Student: The target is monomethylamine methyltransferase corrinoid protein from Methanosarcinaceae: MANQEIFDKLTNAIVTQDIAGCAKLTQEALDAGISPLDIITKGLSPGMKIIGDKFEAAEIFLPQIMMSGKAMSSAMEILTPELEKTRVEGEEGTGLAITFVAEGRNRRKRCRSCKSCT

The starting minibinder is: SPEADFEEAFRVFIELAASMKKVMAMQRAGEAADPAELARELRRTERLTNEFEDALDVYERSLRANPSPSRDFDIAIVGIFRGLARGQMRRLMQ

Folding the sequences together gives this model.
């Protein structure tokens, strides 16, 4: 599938802290018709998982985690408005929230709330 | 600006990480480590932890004052880093 190449590039951009590249690849994925949710769950989140696993395995403080978070933040600047287009009617019942994947699997509870947009 | 405040927090984070690594190395050395040097570095680590939390507070205020599409994600990340720094400081003091 052609989309897997884009997802692999997004994952690598997170792992290598390529902030500008991550934003560029995110826009390219949107232009290719890939849904914002797929971009997050199949491209970006796996990269955060890899970084989080490295933190768990050996390193107590990894400056890379802070910079990988920044790379994902640059993607979220693009993706959040696209996600909100699908929720323009105020579909609060779905509980749609920005998925937060900092440090990969160290989070026992994923943060899904997005109530502070005002 | 949020960019400048992030850069300041990152700068402090690098210093804090180095200080914590030094404390951990001395603790692993046990009796070979100089107790006075360990105590001095622990005090330095505590000061840096406080400075990092202060820098994160400034950054968070800047994020709230300058909303962006990534604001909620960025604020969640601040909370995670605050917890990591304070949690590690508590472990080092044990």
């Amino acid at each position: 599938m052609a989309n897997q190449e884009i997802f692999d590039k997004l994952t690598n951009a997170i792992v290598t802290q390529d902030i500008a590249g991550c934003a560029k690849l995110t826009q390219e994925a949107l232009d290719a018709g890939i849904s914002p949710l797929d971009i997050i769950t199949k491209g970006l989140s796996p990269g955060m998982k890899i970084i989080g696993d490295k933190f768990e395995a050996a390193e107590i403080f990894l400056p890379q985690i802070m910079m990988s978070g920044k790379a994902m933040s640059s993607a979220m600047e693009i993706l959040t408005p696209e996600l909100e287009k699908t929720r323009v009617e105020g579909e609060e019942g779905t509980g749609l929230a920005i998925t937060f994947v900092a440090e990969g699997r160290n989070r026992r509870k994923r943060c899904r709330s997005c109530k502070s947009c005002t | 600006s949020p960019e400048a405040d992030f850069e300041e927090a990152f700068r402090v984070f690098i210093e804090l990480a180095a200080s914590m690594k030094k404390v951990m190395a001395m603790q692993r050395a046990g009796e070979a480590a100089d107790p006075a040097e360990l105590a001095r570095e622990l005090r330095r680590t505590e000061r840096l932890t406080n400075e990092f939390e202060d820098a994160l507070d400034v950054y968070e205020r800047s994020l709230r004052a300058n909303p962006s599409p990534s604001r909620d994600f960025d604020i969640a990340i601040v909370g995670i880093f605050r917890g990591l720094a304070r949690g590690q400081m508590r472990r080092l003091m044990q």

Tutor: All structures and binding effects here are predicted by computation rather than measured in a laboratory.

Student: What does F13K do in the binder's first helix?

Tutor: It is expected to hurt. F13 rests against target F61, L62, P63 and M66, while the lysine variant has no reliable pose. A charge probably suits this nonpolar patch poorly.

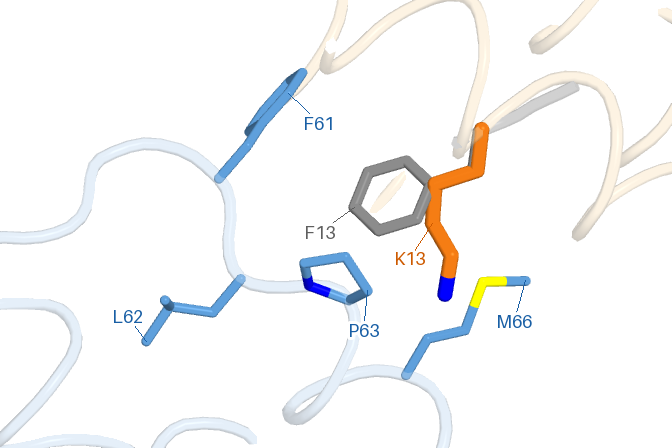
F13K overlaid on the earlier pose, with the old side chain gray, the new one orange and target F61, L62, P63 and M66 blue. In every panel, a dashed line is a polar contact in that particular model; the text follows the consensus of the predictions, so the two can differ.

Student: And D72Y, in the third helix?

Tutor: This should also hurt. Binder D72 has no steady target contact, and the variant cannot be placed confidently, so contacts don't explain the loss.

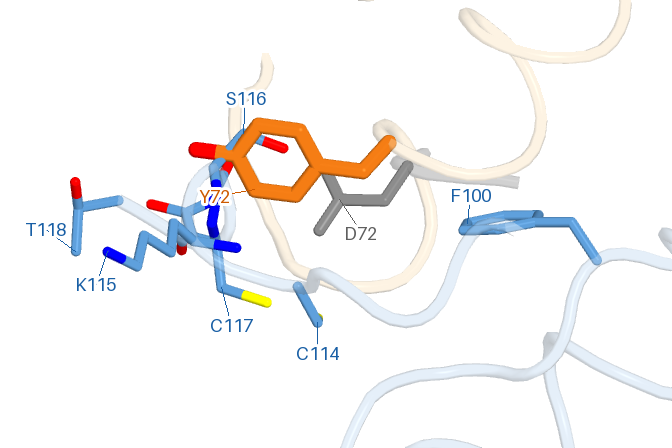
D72Y overlaid on the earlier pose, with target F100 and C114 through T118.

Student: What about F10W, in the first helix?

Tutor: The substitution is predicted to hurt. F10 lies against target P63, M66 and M67, but with tryptophan the pose becomes uncertain. Its double ring may be too bulky there.

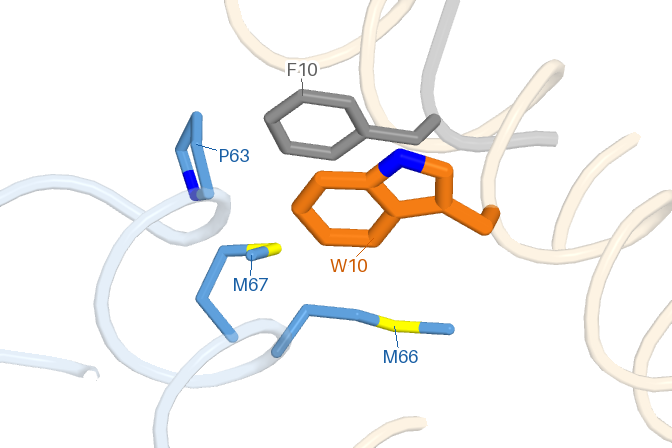
F10W with target P63, M66 and M67.

Student: How does D72L fare?

Tutor: Like tyrosine, leucine is expected to hurt, and it leaves no dependable pose. Aspartate may matter to the binder itself, since negative charge often stabilizes the start of a helix.

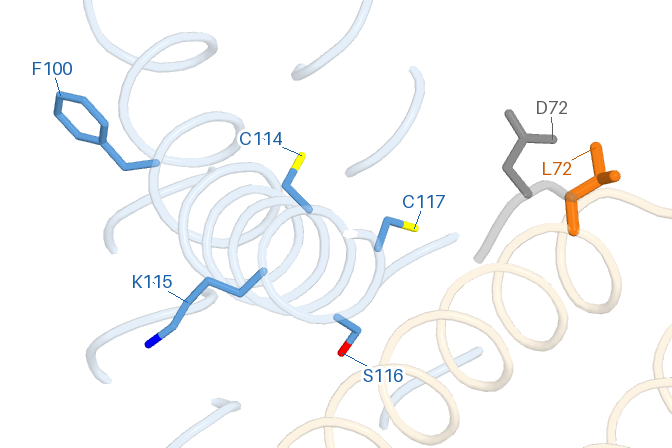
D72L with target F100 and C114 through C117.

Student: And S70R, nearby in the third helix?

Tutor: It is predicted to hurt, so the start remains the best design so far. Binder S70 hydrogen bonds to target S73 and nestles against M76 and E77. With arginine the placement is unclear, perhaps because the long side chain cannot reproduce that close fit.

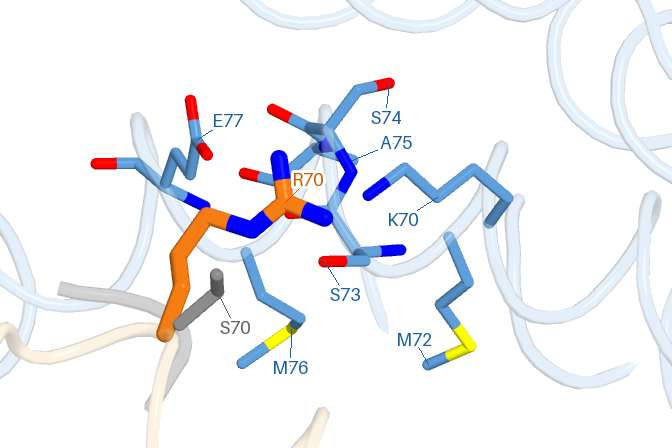
S70R overlaid on the earlier pose, with target residues including S73, M76 and E77.

Student: What happens with F10Y?

Tutor: It is expected to help greatly, giving a new best design so far. Y10 meets the same target residues as F10: P63, M66 and M67. Tyrosine keeps the single ring, unlike tryptophan, and adds a hydroxyl, though the contacts don't reveal why it gains so much.

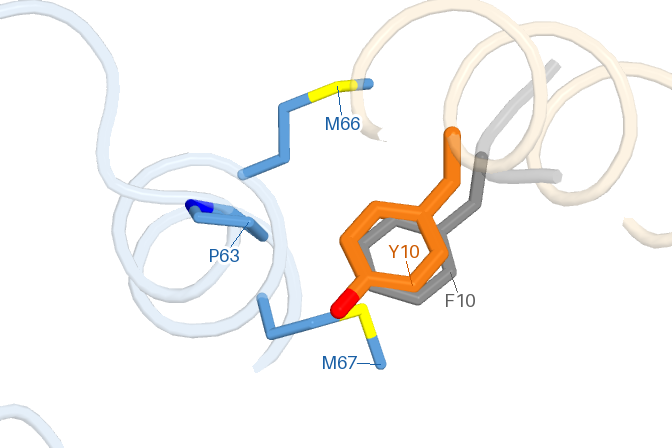
F10Y with target P63, M66 and M67.

Student: With Y10 carried forward, what does M24I do in the first helix?

Tutor: Little change is expected, so methionine stays. M24 leans on target I60, whereas isoleucine only grazes target E59. That suggests the I60 contact contributes little.

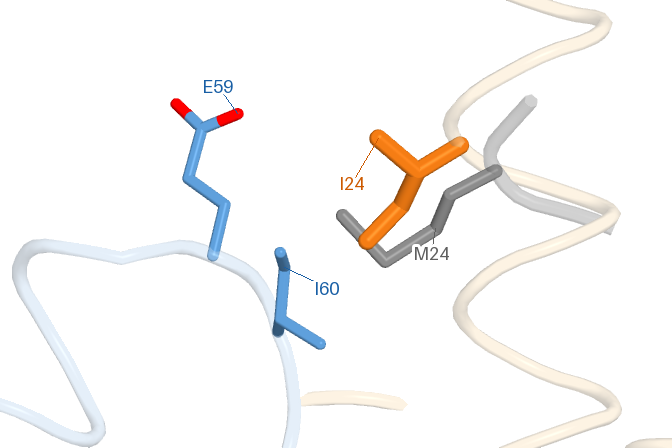
M24I with target E59 and I60.

Student: And A9W, in the same helix?

Tutor: This one is predicted to hurt badly. A9 just brushes target M66, and the tryptophan variant has no trustworthy pose. A large, rigid ring may crowd the edge of the interface.

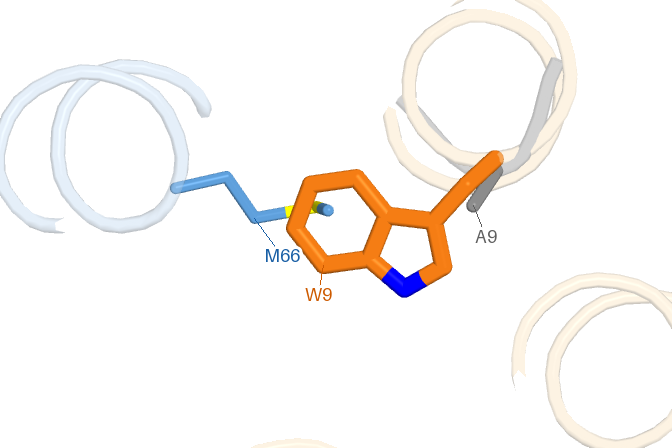
A9W overlaid on the earlier pose, with target M66.

Student: What about I77M, in the third helix?

Tutor: It should help a great deal, and it joins F10Y in the best design so far. Binder I77 only skims target V101, while methionine lightly reaches M48, G69 and V101. Binder I80 also gains contact with V101. The flexible, unbranched chain may let the helix settle better against this nonpolar surface.

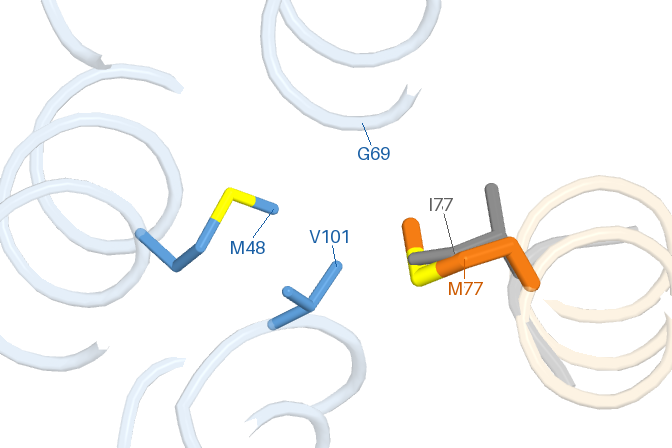
I77M with target M48, G69 and V101.

Student: How does F81L compare, a turn further along?

Tutor: Predicted binding is about the same, and F81 stays. The ring touches target I65 and M66, while leucine keeps only M66. Binder M77 sits more firmly against target M48, which may compensate.

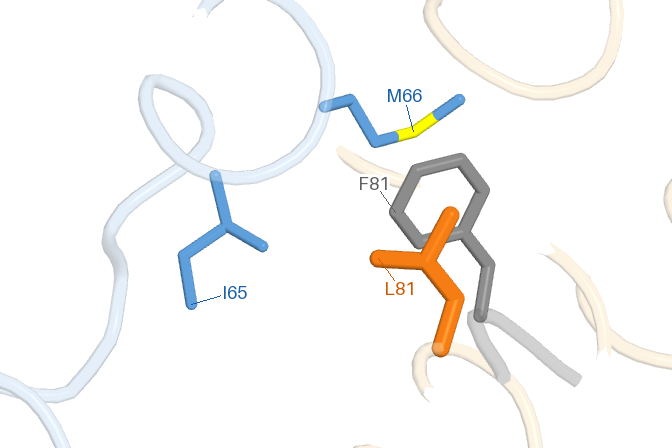
F81L with target I65 and M66.

Student: What does the round with F13A show?

Tutor: Alanine is expected to help substantially and is carried forward. F13 here contacts target P63 and M66, and A13 retains only P63. However, binder M24, F52 and M77 gain contacts with target F61, L62 and M48, respectively. Removing the ring plausibly lets other side chains close in, without the charge that lysine brings.

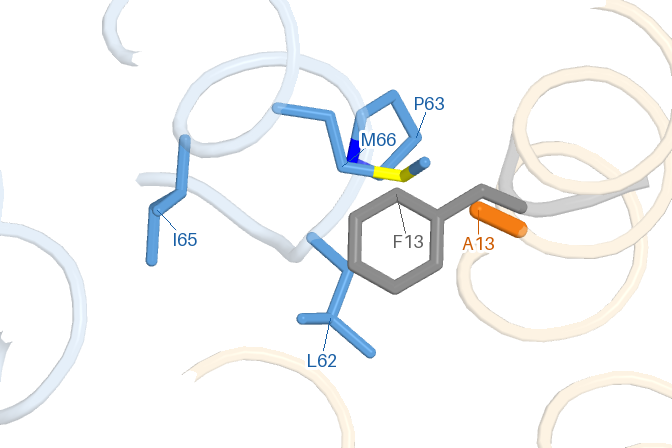
F13A with target L62, P63, I65 and M66.

Student: And F81L with A13 in place?

Tutor: Again it should make little difference, so F81 is retained. This time both side chains reach target I65 and M66, suggesting that this nonpolar contact needs no aromatic ring.

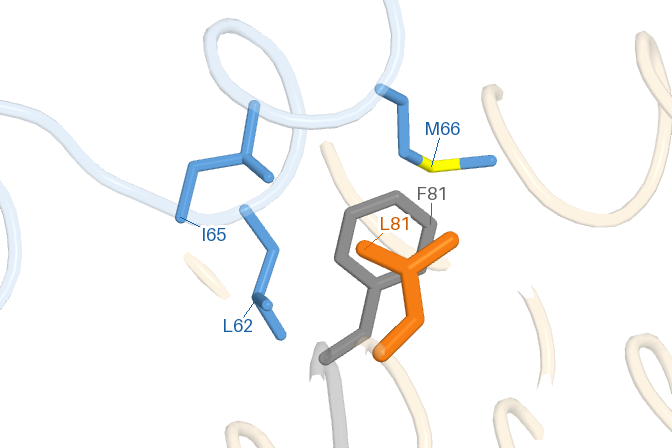
F81L with target L62, I65 and M66.

Student: What about A13T?

Tutor: It is expected neither to help nor to hurt, and alanine stays. Threonine adds target L62 and M66 to the P63 contact, but binder F52, in the second helix, loses L62. The gain and loss may cancel.

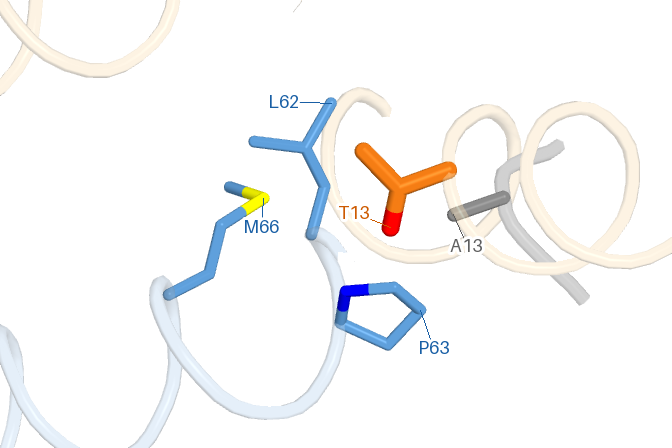
A13T with target L62, P63 and M66.

Student: How does F6E fare, early in the first helix?

Tutor: The prediction is roughly unchanged, so F6 remains. Its ring lies along target M66, M67 and K70, whereas glutamate forms a salt bridge with K70. The charge pair apparently makes up for the lost nonpolar contact.

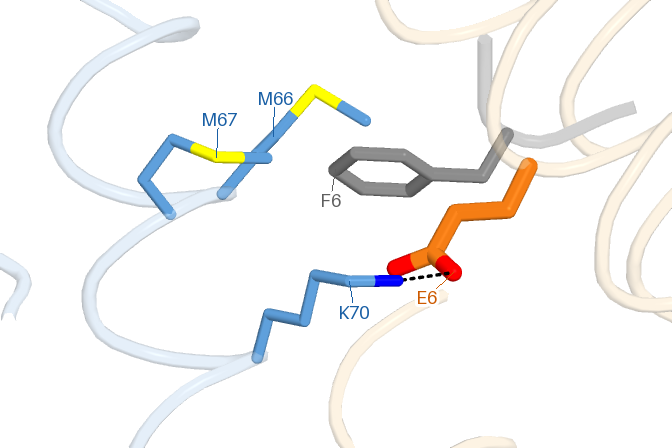
F6E with target M66, M67 and K70.

Student: And G79S, in the third helix?

Tutor: No real effect is expected, and it is not kept. Neither glycine nor serine makes lasting contact with the target, so the added hydroxyl has no evident partner there.

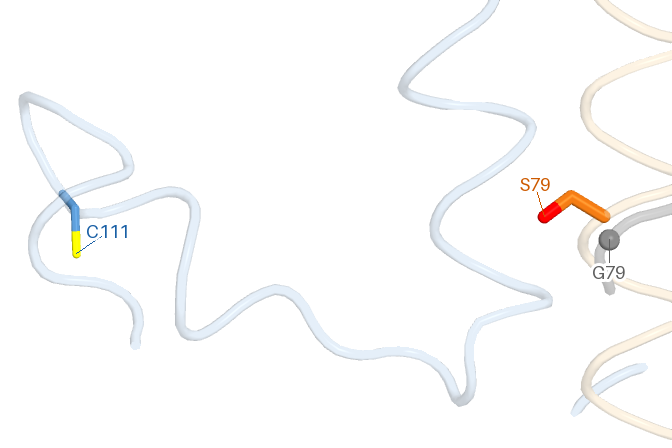
G79S with target C111.

Student: What does R86I do, further along that helix?

Tutor: It comes out level in the predictions, leaving R86 in place. Trading a charge for a nonpolar side chain is chemically drastic, but neither residue steadily engages the target.

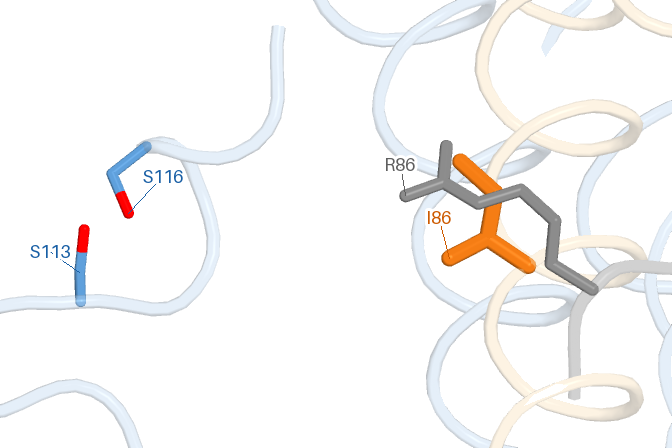
R86I with target S113 and S116.

Student: What about A9Q?

Tutor: Glutamine should be about neutral, so A9 stays. It turns a glancing touch on target M66 into a fuller contact, without apparent benefit. Its flexibility may let it fit where tryptophan seemingly cannot.

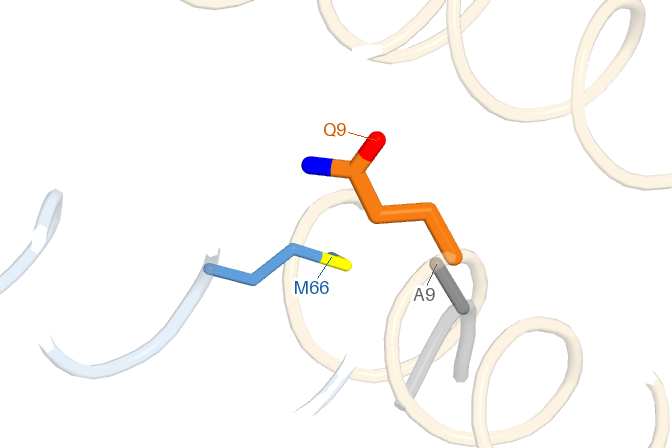
A9Q with target M66.

Student: And F81I?

Tutor: Expected binding hardly shifts, and F81 is kept. Isoleucine holds target M66 but loses I65. Binder L84 also loses target L62 and I65, and binder Q88 loses target F61. The contacts don't explain why this costs so little.

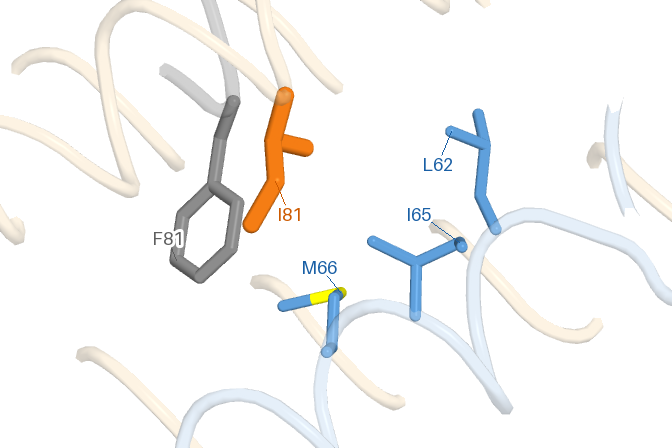
F81I with target L62, I65 and M66.

Student: Which design is best overall?

Tutor: The one with F10Y+F13A+I77M, which has a confidently modelled interface and is predicted to bind far better than the start: SPEADFEEAYRVAIELAASMKKVMAMQRAGEAADPAELARELRRTERLTNEFEDALDVYERSLRANPSPSRDFDIAMVGIFRGLARGQMRRLMQ

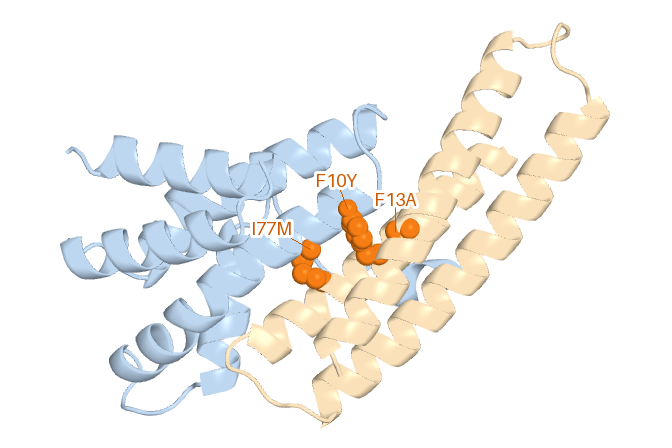
The final complex, with the target pale blue, the binder pale orange and the F10Y+F13A+I77M side chains as orange spheres.

Student: What does this target want from a binder?

Tutor: The predictions favor well-fitted, largely nonpolar cover over target F61, L62, P63, I65, M66 and M67. On the binder's first helix, that means tyrosine at 10 and a small, uncharged residue at 13, either alanine or threonine. Position 6 accepts phenylalanine, or a glutamate that pairs with target K70.

On the third helix, they favor methionine at 77, reaching target M48, and a nonpolar side chain at 81, where phenylalanine, leucine and isoleucine perform alike. Binder S70 and D74 hydrogen bond to target S73, while binder F73 and L84 add nonpolar contact, though of these only S70 is tested by substitution.

They disfavor lysine at binder position 13, tryptophan at 9 or 10, arginine at 70, and tyrosine or leucine in place of D72. Overall fit seems to matter more than how much of the target any one side chain touches.